# Designing a minibinder for molybdopterin-guanine dinucleotide biosynthesis protein B

The target is archaeal molybdopterin-guanine dinucleotide biosynthesis protein B: MKAISVVGPHKSGKTTLVTALVRALAEHGRVGTIKHMPGHPMDQGDTGRHFQVGASVVMGLGQACMRLCREWTLESALQDLEESGMDYAIVEGFKNSALPKIVLGGIKVTNAVRELNVSQLDEDTVKELAEMVMQMEDY

The starting binder is: SNTITITLDAPATAADSRDAMRRGLAEARERGMDDYQVSIIFDDETGNLEILIMDRADQEAYLAQ

Computed backbone of the complex, before any changes:
Amino acid sequence: MKAISVVGPHKSGKTTLVTALVRALAEHGRVGTIKHMPGHPMDQGDTGRHFQVGASVVMGLGQACMRLCREWTLESALQDLEESGMDYAIVEGFKNSALPKIVLGGIKVTNAVRELNVSQLDEDTVKELAEMVMQMEDY
Amino acid sequence: SNTITITLDAPATAADSRDAMRRGLAEARERGMDDYQVSIIFDDETGNLEILIMDRADQEAYLAQ
Repeated sequence: MKAISVVGPHKSGKTTLVTALVRALAEHGRVGTIKHMPGHPMDQGDTGRHFQVGASVVMGLGQACMRLCREWTLESALQDLEESGMDYAIVEGFKNSALPKIVLGGIKVTNAVRELNVSQLDEDTVKELAEMVMQMEDY
Repeated sequence: SNTITITLDAPATAADSRDAMRRGLAEARERGMDDYQVSIIFDDETGNLEILIMDRADQEAYLAQ
């Protein structure tokens, strides 16, 4: 399975690039995605309780986060995608991972294999990125 | 639509996620989904995990939201 991350600051066009790349790669194999939605720092007393009243989620947030941080990881999710038969894994975010990264918005990360702005996305650029991913070493 | 949605409320472990994936793929096979794609969403605020098993058109539409 080929695995790559798309990283950049908020509103740098990560979702636009991920969507375009997934569409291009889906013509050549099965594509999995992983998205990490960073938590909001809201857990402060009564205000935190009111925010946590949404749905079935509130009753385990603090304990659940501690358990998930110890057991569920990006690597376990990538293993699940590989075992499910995905040919490509496109990760949105996780800028501190060891994955090869397509970098938007000029942030500094390890293992950057391509840097661009979302304004540079056209059909030829997306095709080049998809071909790069298909030629990468397996994860 | 032919989307299989699996929600794991916190606390979900890596083992729980793997079991949920295997059950979801078994359901996809039973439905005859030959060309499935998988999306995994982790919510840091809630600790919830969502696994979506979709055909290509559904995954593309989901990601474009």

Every structure and every verdict on binding here is computed, not measured.

## 1. What do S39R and G47P do?

Ser39, on the binder's second strand, hydrogen-bonds to target Thr33, while Gly47 grazes target Leu68. The design ranks far worse than the start, with no reliable pose. Arginine may be too long for this site, or proline may distort the third strand.

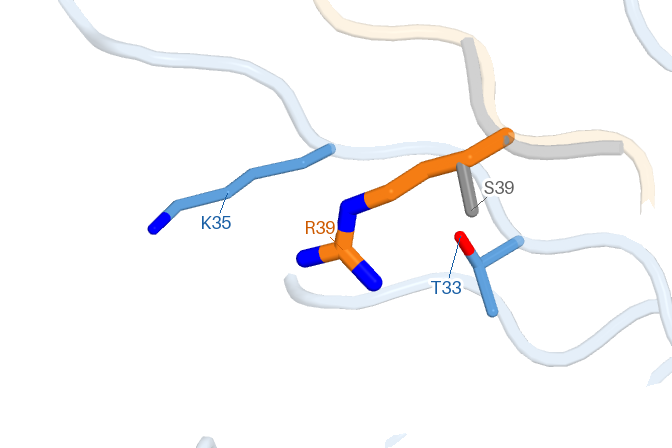
S39R on the earlier pose near target Thr33 and Lys35, with the old side chain gray, the new one orange and target residues blue. Dashes in these pictures mark polar contacts in a single prediction; a bond that most other predictions lack is treated as absent in the text.

## 2. How do A12F and S17L fare?

The binder's loop residue Ala12 brushes target Leu68 and Trp72, and Ser17 in its first helix hydrogen-bonds to target Asp80. Predicted affinity falls sharply, and no convincing complex forms. Leucine cannot keep that bond, and phenylalanine may crowd the loop.

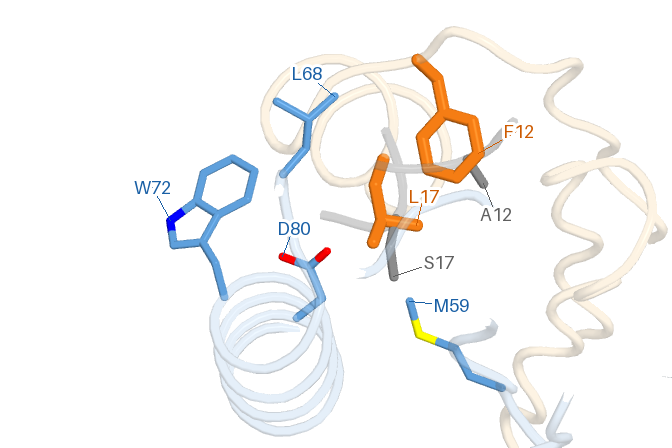
A12F and S17L with target Met59, Leu68, Trp72 and Asp80.

## 3. What happens with Q37R and F42Y?

On the binder's second strand, Gln37 lies against target Arg30 and Val31, bonding to the latter's backbone. Phe42 pairs with the backbone of target Lys35 and Met37 and packs against His36 and Trp72.

This design ranks far better and becomes the baseline. Tyr42 keeps the same contacts, while Arg37 loses the hydrogen bond and sits near a like charge, target Arg30. Binder Arg56 gains a salt bridge to target Glu27, but two others disappear. The contacts do not explain the gain.

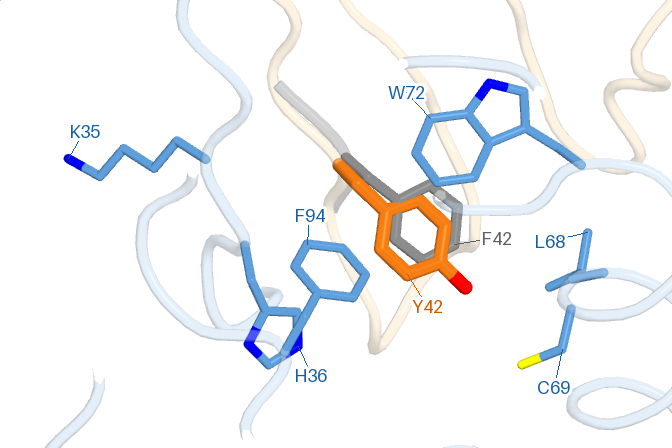
F42Y with target residues including His36, Trp72 and Phe94.

## 4. Where do P11E and D44E lead?

Both sit in binder loops. Pro11 has no lasting contact, whereas Asp44 hydrogen-bonds to target His36, Met37 and Gly39 and touches Pro38. Predicted affinity drops steeply. In a shifted pose, Glu11 reaches target Met66, but Glu44 loses target Pro38 and Gly39. The longer acid may fit poorly, or the other loop may need proline's stiffness.

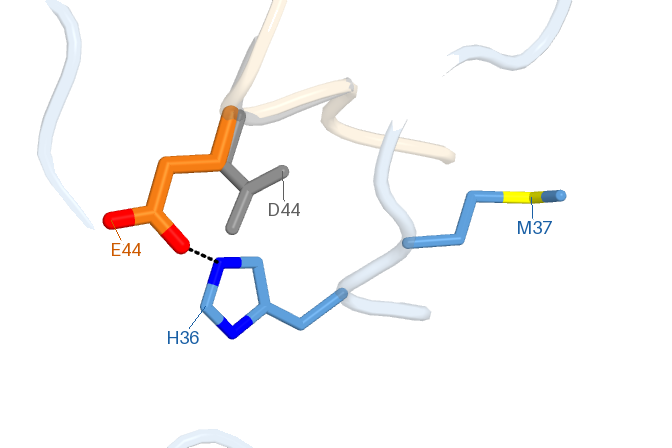
D44E by target His36 and Met37, with the old binder laid onto the new pose.

## 5. What about R37Y and E45R?

Binder Arg37 rests on target Arg30 and Val31, and loop residue Glu45 on target Gly39 and His40. The pair ranks far worse, with no dependable pose. A rigid ring at 37 or the loss of the acid at 45 could be responsible.

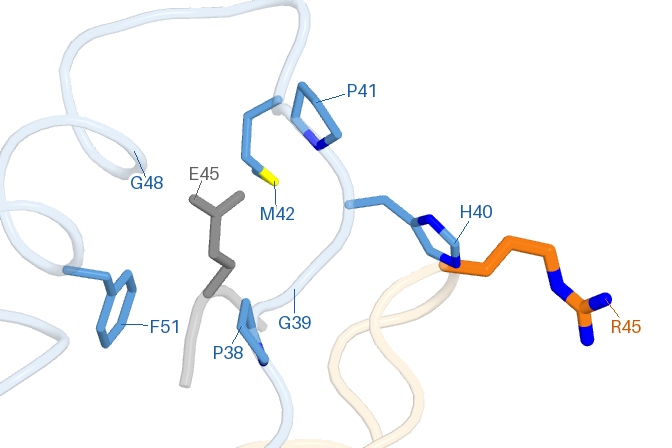
E45R on the earlier pose, near target Pro38, Gly39 and His40.

## 6. What comes of D35S and Q59K?

Asp35, in a binder loop, only skims target Arg30. Gln59, in the second helix, hydrogen-bonds to the backbone of target Val31. Predicted affinity falls a long way, and the binder finds no settled position. Lysine may be a poor substitute for the amide, and losing an acid near arginine could also hurt.

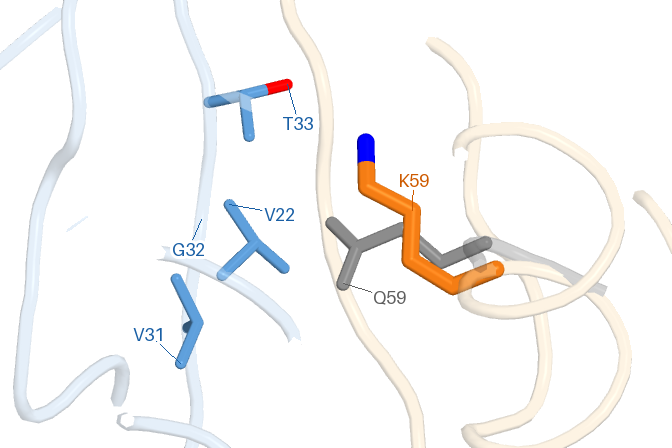
Q59K on the earlier pose, with target Val22, Val31, Gly32 and Thr33.

## 7. How does the second helix take E60R and A64L?

Binder Glu60 lies against target Arg23, and Ala64 lightly touches target Thr19 and Arg23. The design ranks far worse and has no trustworthy pose. Repulsion between the arginines is plausible, though leucine's bulk may contribute.

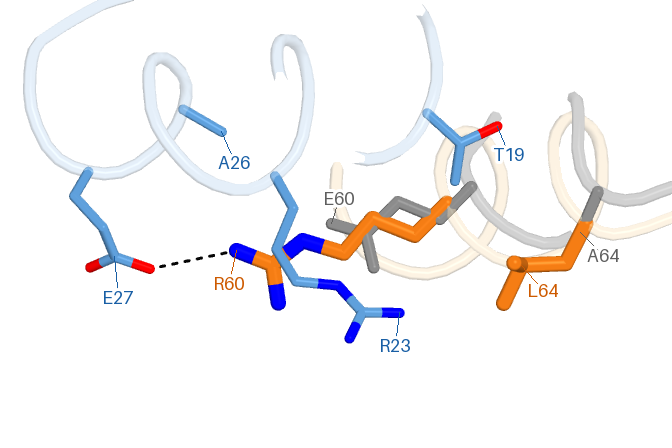
E60R and A64L with target Thr19, Arg23, Ala26 and Glu27.

## 8. What do R37N and E45H bring?

Binder Arg37 sits beside target Arg30 and Val31, with Glu45 against target Gly39 and His40. Predicted affinity falls. Asn37 restores the bond to target Val31, but His45 hardly reaches the target, and the shifted pose loses binder Arg56's salt bridge. Those losses may outweigh removing the like charge.

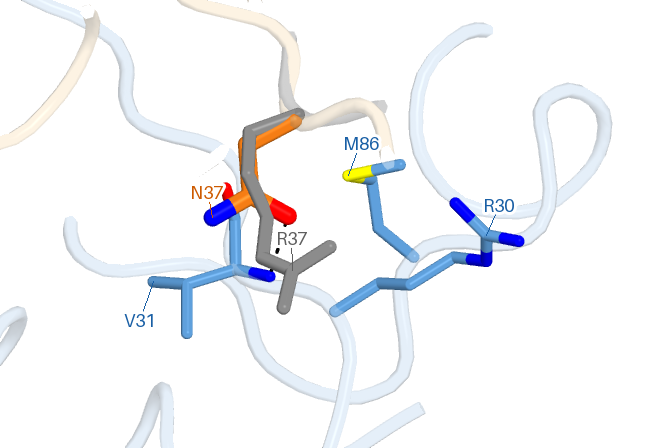
R37N with target Arg30, Val31 and Met86, the old binder laid onto the new pose.

## 9. How do Y42S and Q59S compare?

Binder Tyr42 packs against target His36 and Trp72, while Gln59 bonds to target Val31. The result ranks far worse, without a credible complex. Serine probably neither fills the ring's space nor spans glutamine's reach.

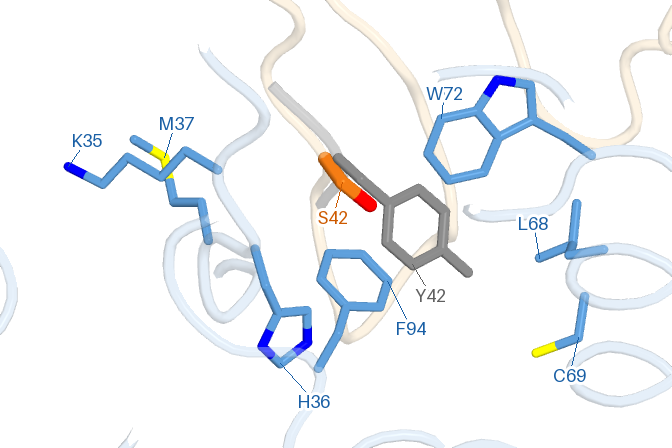
Y42S on the earlier pose, among target residues including His36, Trp72 and Phe94.

## 10. What follows from T5Q and E50Q?

Thr5 and Glu50, on the binder's first and third strands, make no persistent target contact. Predicted affinity rises, making this the baseline.

Both glutamines touch the target only lightly, but the pose shifts. Binder Ile6 and Thr7 now meet target Phe51, through packing and backbone pairing respectively, and binder Leu8 packs against target Val53. This added surface may outweigh the backbone bonds lost at binder Ala14 and Asp44.

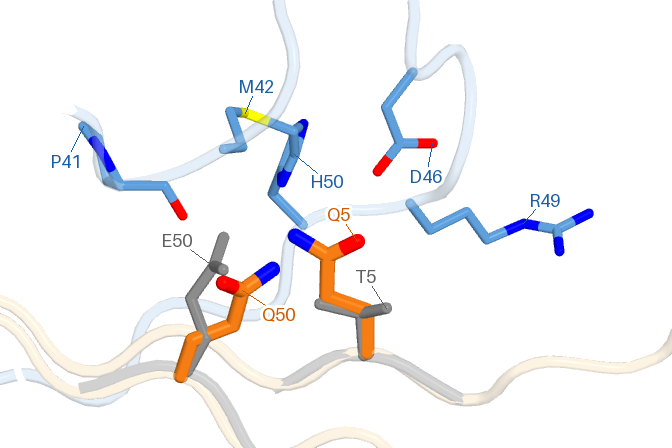
T5Q and E50Q near target Met42, Arg49 and His50, with the old binder laid onto the new pose.

## 11. What is the effect of Q5Y and R31L?

Binder Gln5 brushes target Met42 and Arg49 through Phe51, while Arg31 in the first helix sits near target Arg49, a like charge. The design ranks worse. Tyr5 pairs with the backbone of target Val57 and Met59, and Leu31 packs on target Val57, but the shift removes the contacts of binder residues 6–8 with target Phe51 and Val53. Why this trade loses is unclear.

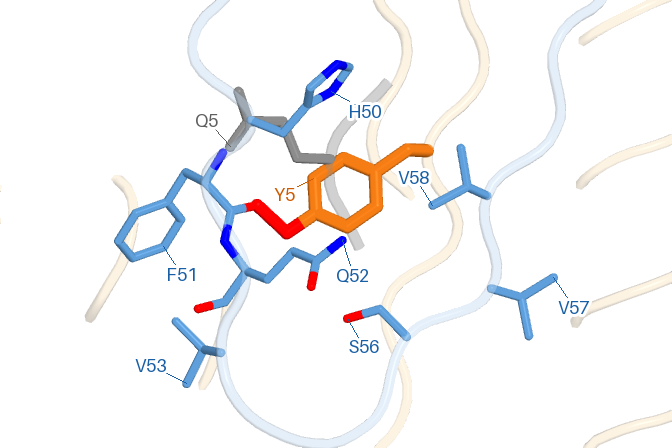
Q5Y with target residues including Phe51, Ser56 and Val57.

## 12. Where do L8P and L25N take the design?

Binder Leu8 packs against target Val53, and Leu25 in the first helix against target Ser84. Predicted affinity plunges, leaving no reliable pose. Proline removes a strand's backbone hydrogen-bond donor, and asparagine may loosen the helix's packing.

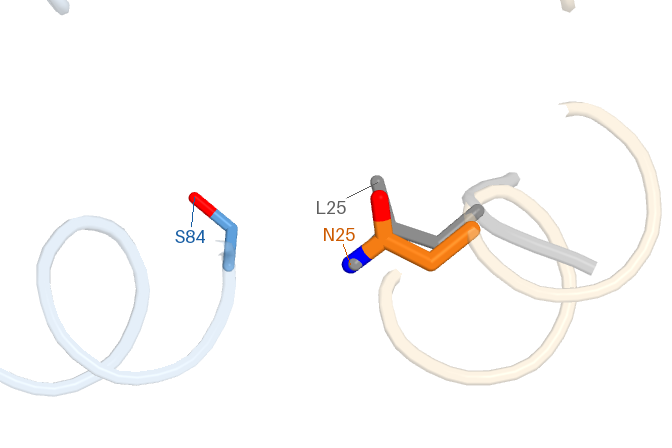
L25N on the earlier pose, beside target Ser84.

## 13. What changes with A14S and Q65N?

Ala14, in the binder's first helix, makes a backbone bond with target Arg70, and terminal Gln65 grazes target Asp43. This one ranks worse. Ser14 bonds to target Glu71 and Ser76, while Asn65 has no lasting partner. The shifted first strand leaves target Phe51 and Val53, which may cost more than serine adds.

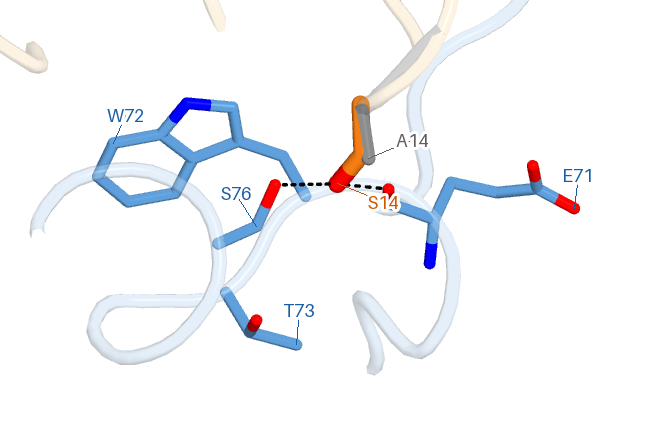
A14S with target Glu71, Trp72, Thr73 and Ser76, the old binder laid onto the new pose.

## 14. How do V38I and S39N play out?

Binder Val38 pairs with target Thr33's backbone and packs against Leu81 and Met86, while binder Ser39 hydrogen-bonds to the same threonine. The design ranks better and takes over as the baseline.

Both new residues keep those contacts, and isoleucine may fill the hydrophobic patch more fully. The first strand also moves off target Phe51 and Val53, with binder Gln5 pairing to target Val57 and Met59. Similar pairing appears in design 11, so it cannot alone explain the gain.

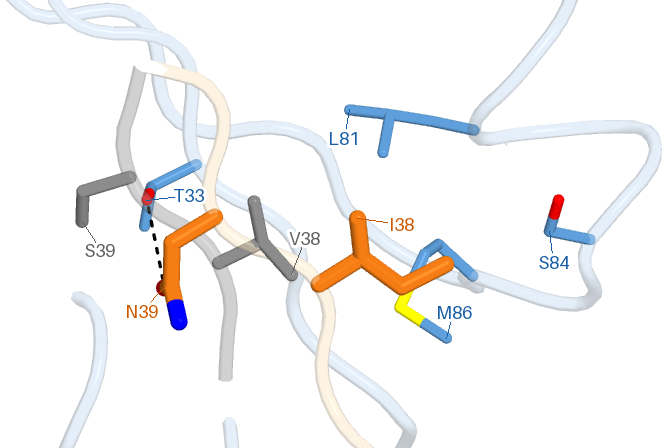
V38I and S39N with target Thr33, Leu81, Ser84 and Met86.

## 15. What do L49K and Q59R yield?

Leu49, on the binder's third strand, packs against target Trp72, and Gln59 bonds to target Val31. Predicted affinity falls heavily, with no convincing pose. Burying lysine's charge could be costly, and arginine may not reproduce glutamine's bond.

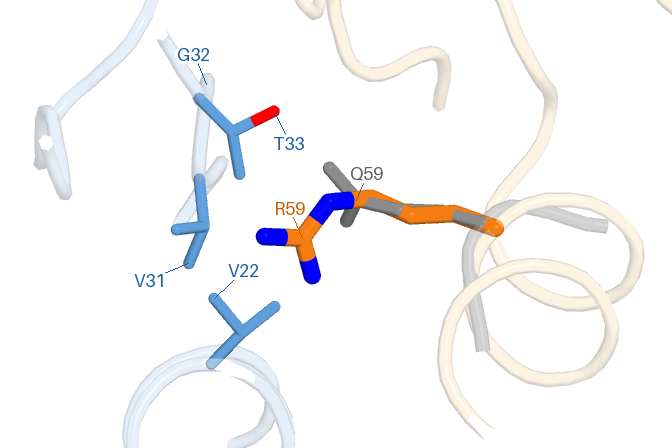
Q59R on the earlier pose, with target Val22, Val31, Gly32 and Thr33.

## 16. What results from N2A and R31E?

Binder Asn2 skims target Ser56, and Arg31 now rests on target Val57. The pair ranks worse. Ala2 brushes target Gly54, Glu31 makes no stable contact, and binder residues 3, 5 and 7 lose backbone bonds to target Ser56 and Met59. Looser strand pairing is a likely cause.

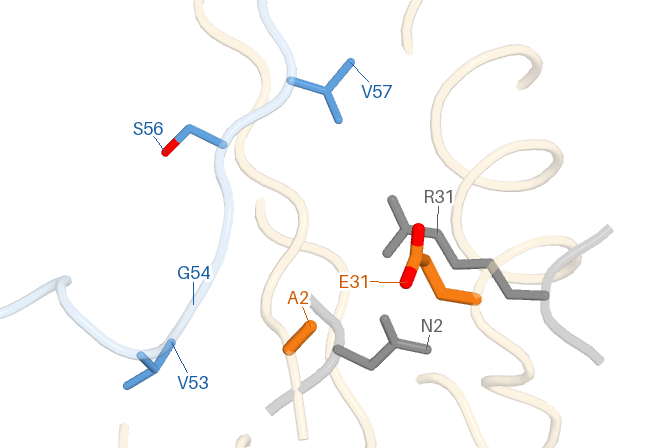
N2A and R31E with target Val53, Gly54, Ser56 and Val57.

## 17. How do N39S and L63N turn out?

Binder Asn39 bonds to target Thr33, and Leu63 in the second helix packs against target Thr19 and Val22. Predicted affinity drops sharply. Ser39 keeps its bond and Asn63 keeps a backbone bond to target Thr19, but the leucine's packing disappears and the shifted first strand loses backbone bonds. Serine is tolerated in earlier baselines, so suspicion falls on L63N.

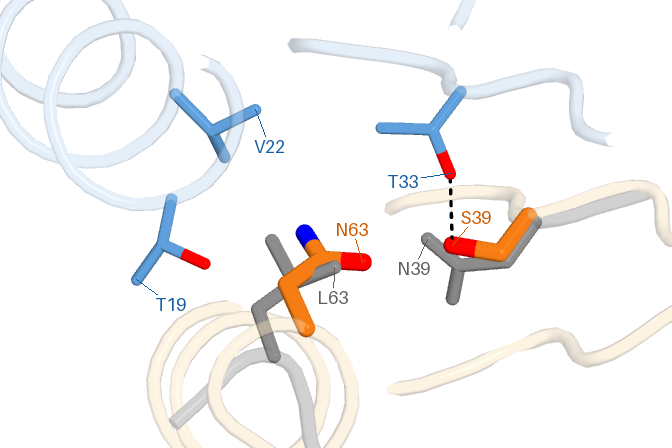
N39S and L63N with target Thr19, Val22 and Thr33, the old binder laid onto the new pose.

## What does this target want?

Design 14 is the best overall and ranks far better than the start. It carries T5Q, Q37R, V38I, S39N, F42Y and E50Q: SNTIQITLDAPATAADSRDAMRRGLAEARERGMDDYRINIIYDDETGNLQILIMDRADQEAYLAQ

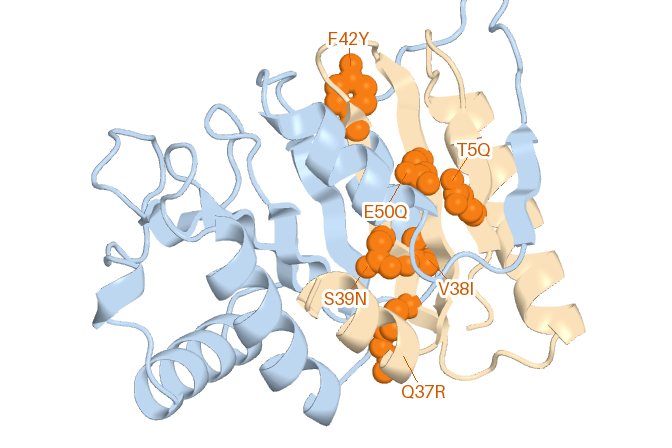
The final complex, with the target pale blue, the binder pale orange and the mutated side chains as orange spheres.

The predictions favor backbone pairing along two binder strands: residues 38–42 with target Thr33, Lys35 and Met37, and residues 5–7 with target Val57, Met59 and Leu61.

Because mutations come in pairs, side-chain preferences are inferences. The better-ranked binders place hydrophobic residues at 38 and 40 against target Leu81, an aromatic at 42 and leucine at 49 against target Trp72, and leucine at 63 against target Val22. They keep a small polar residue at 39 for target Thr33, aspartate at 44 by target His36, and glutamate at 60 facing target Arg23. Arginine is favored at 31 and 37, and glutamine at 59, where every replacement comes with a far worse rank.

The predictions argue against prolines in the strands, polar replacements for packing leucines, and arginine at 39, 45 or 60.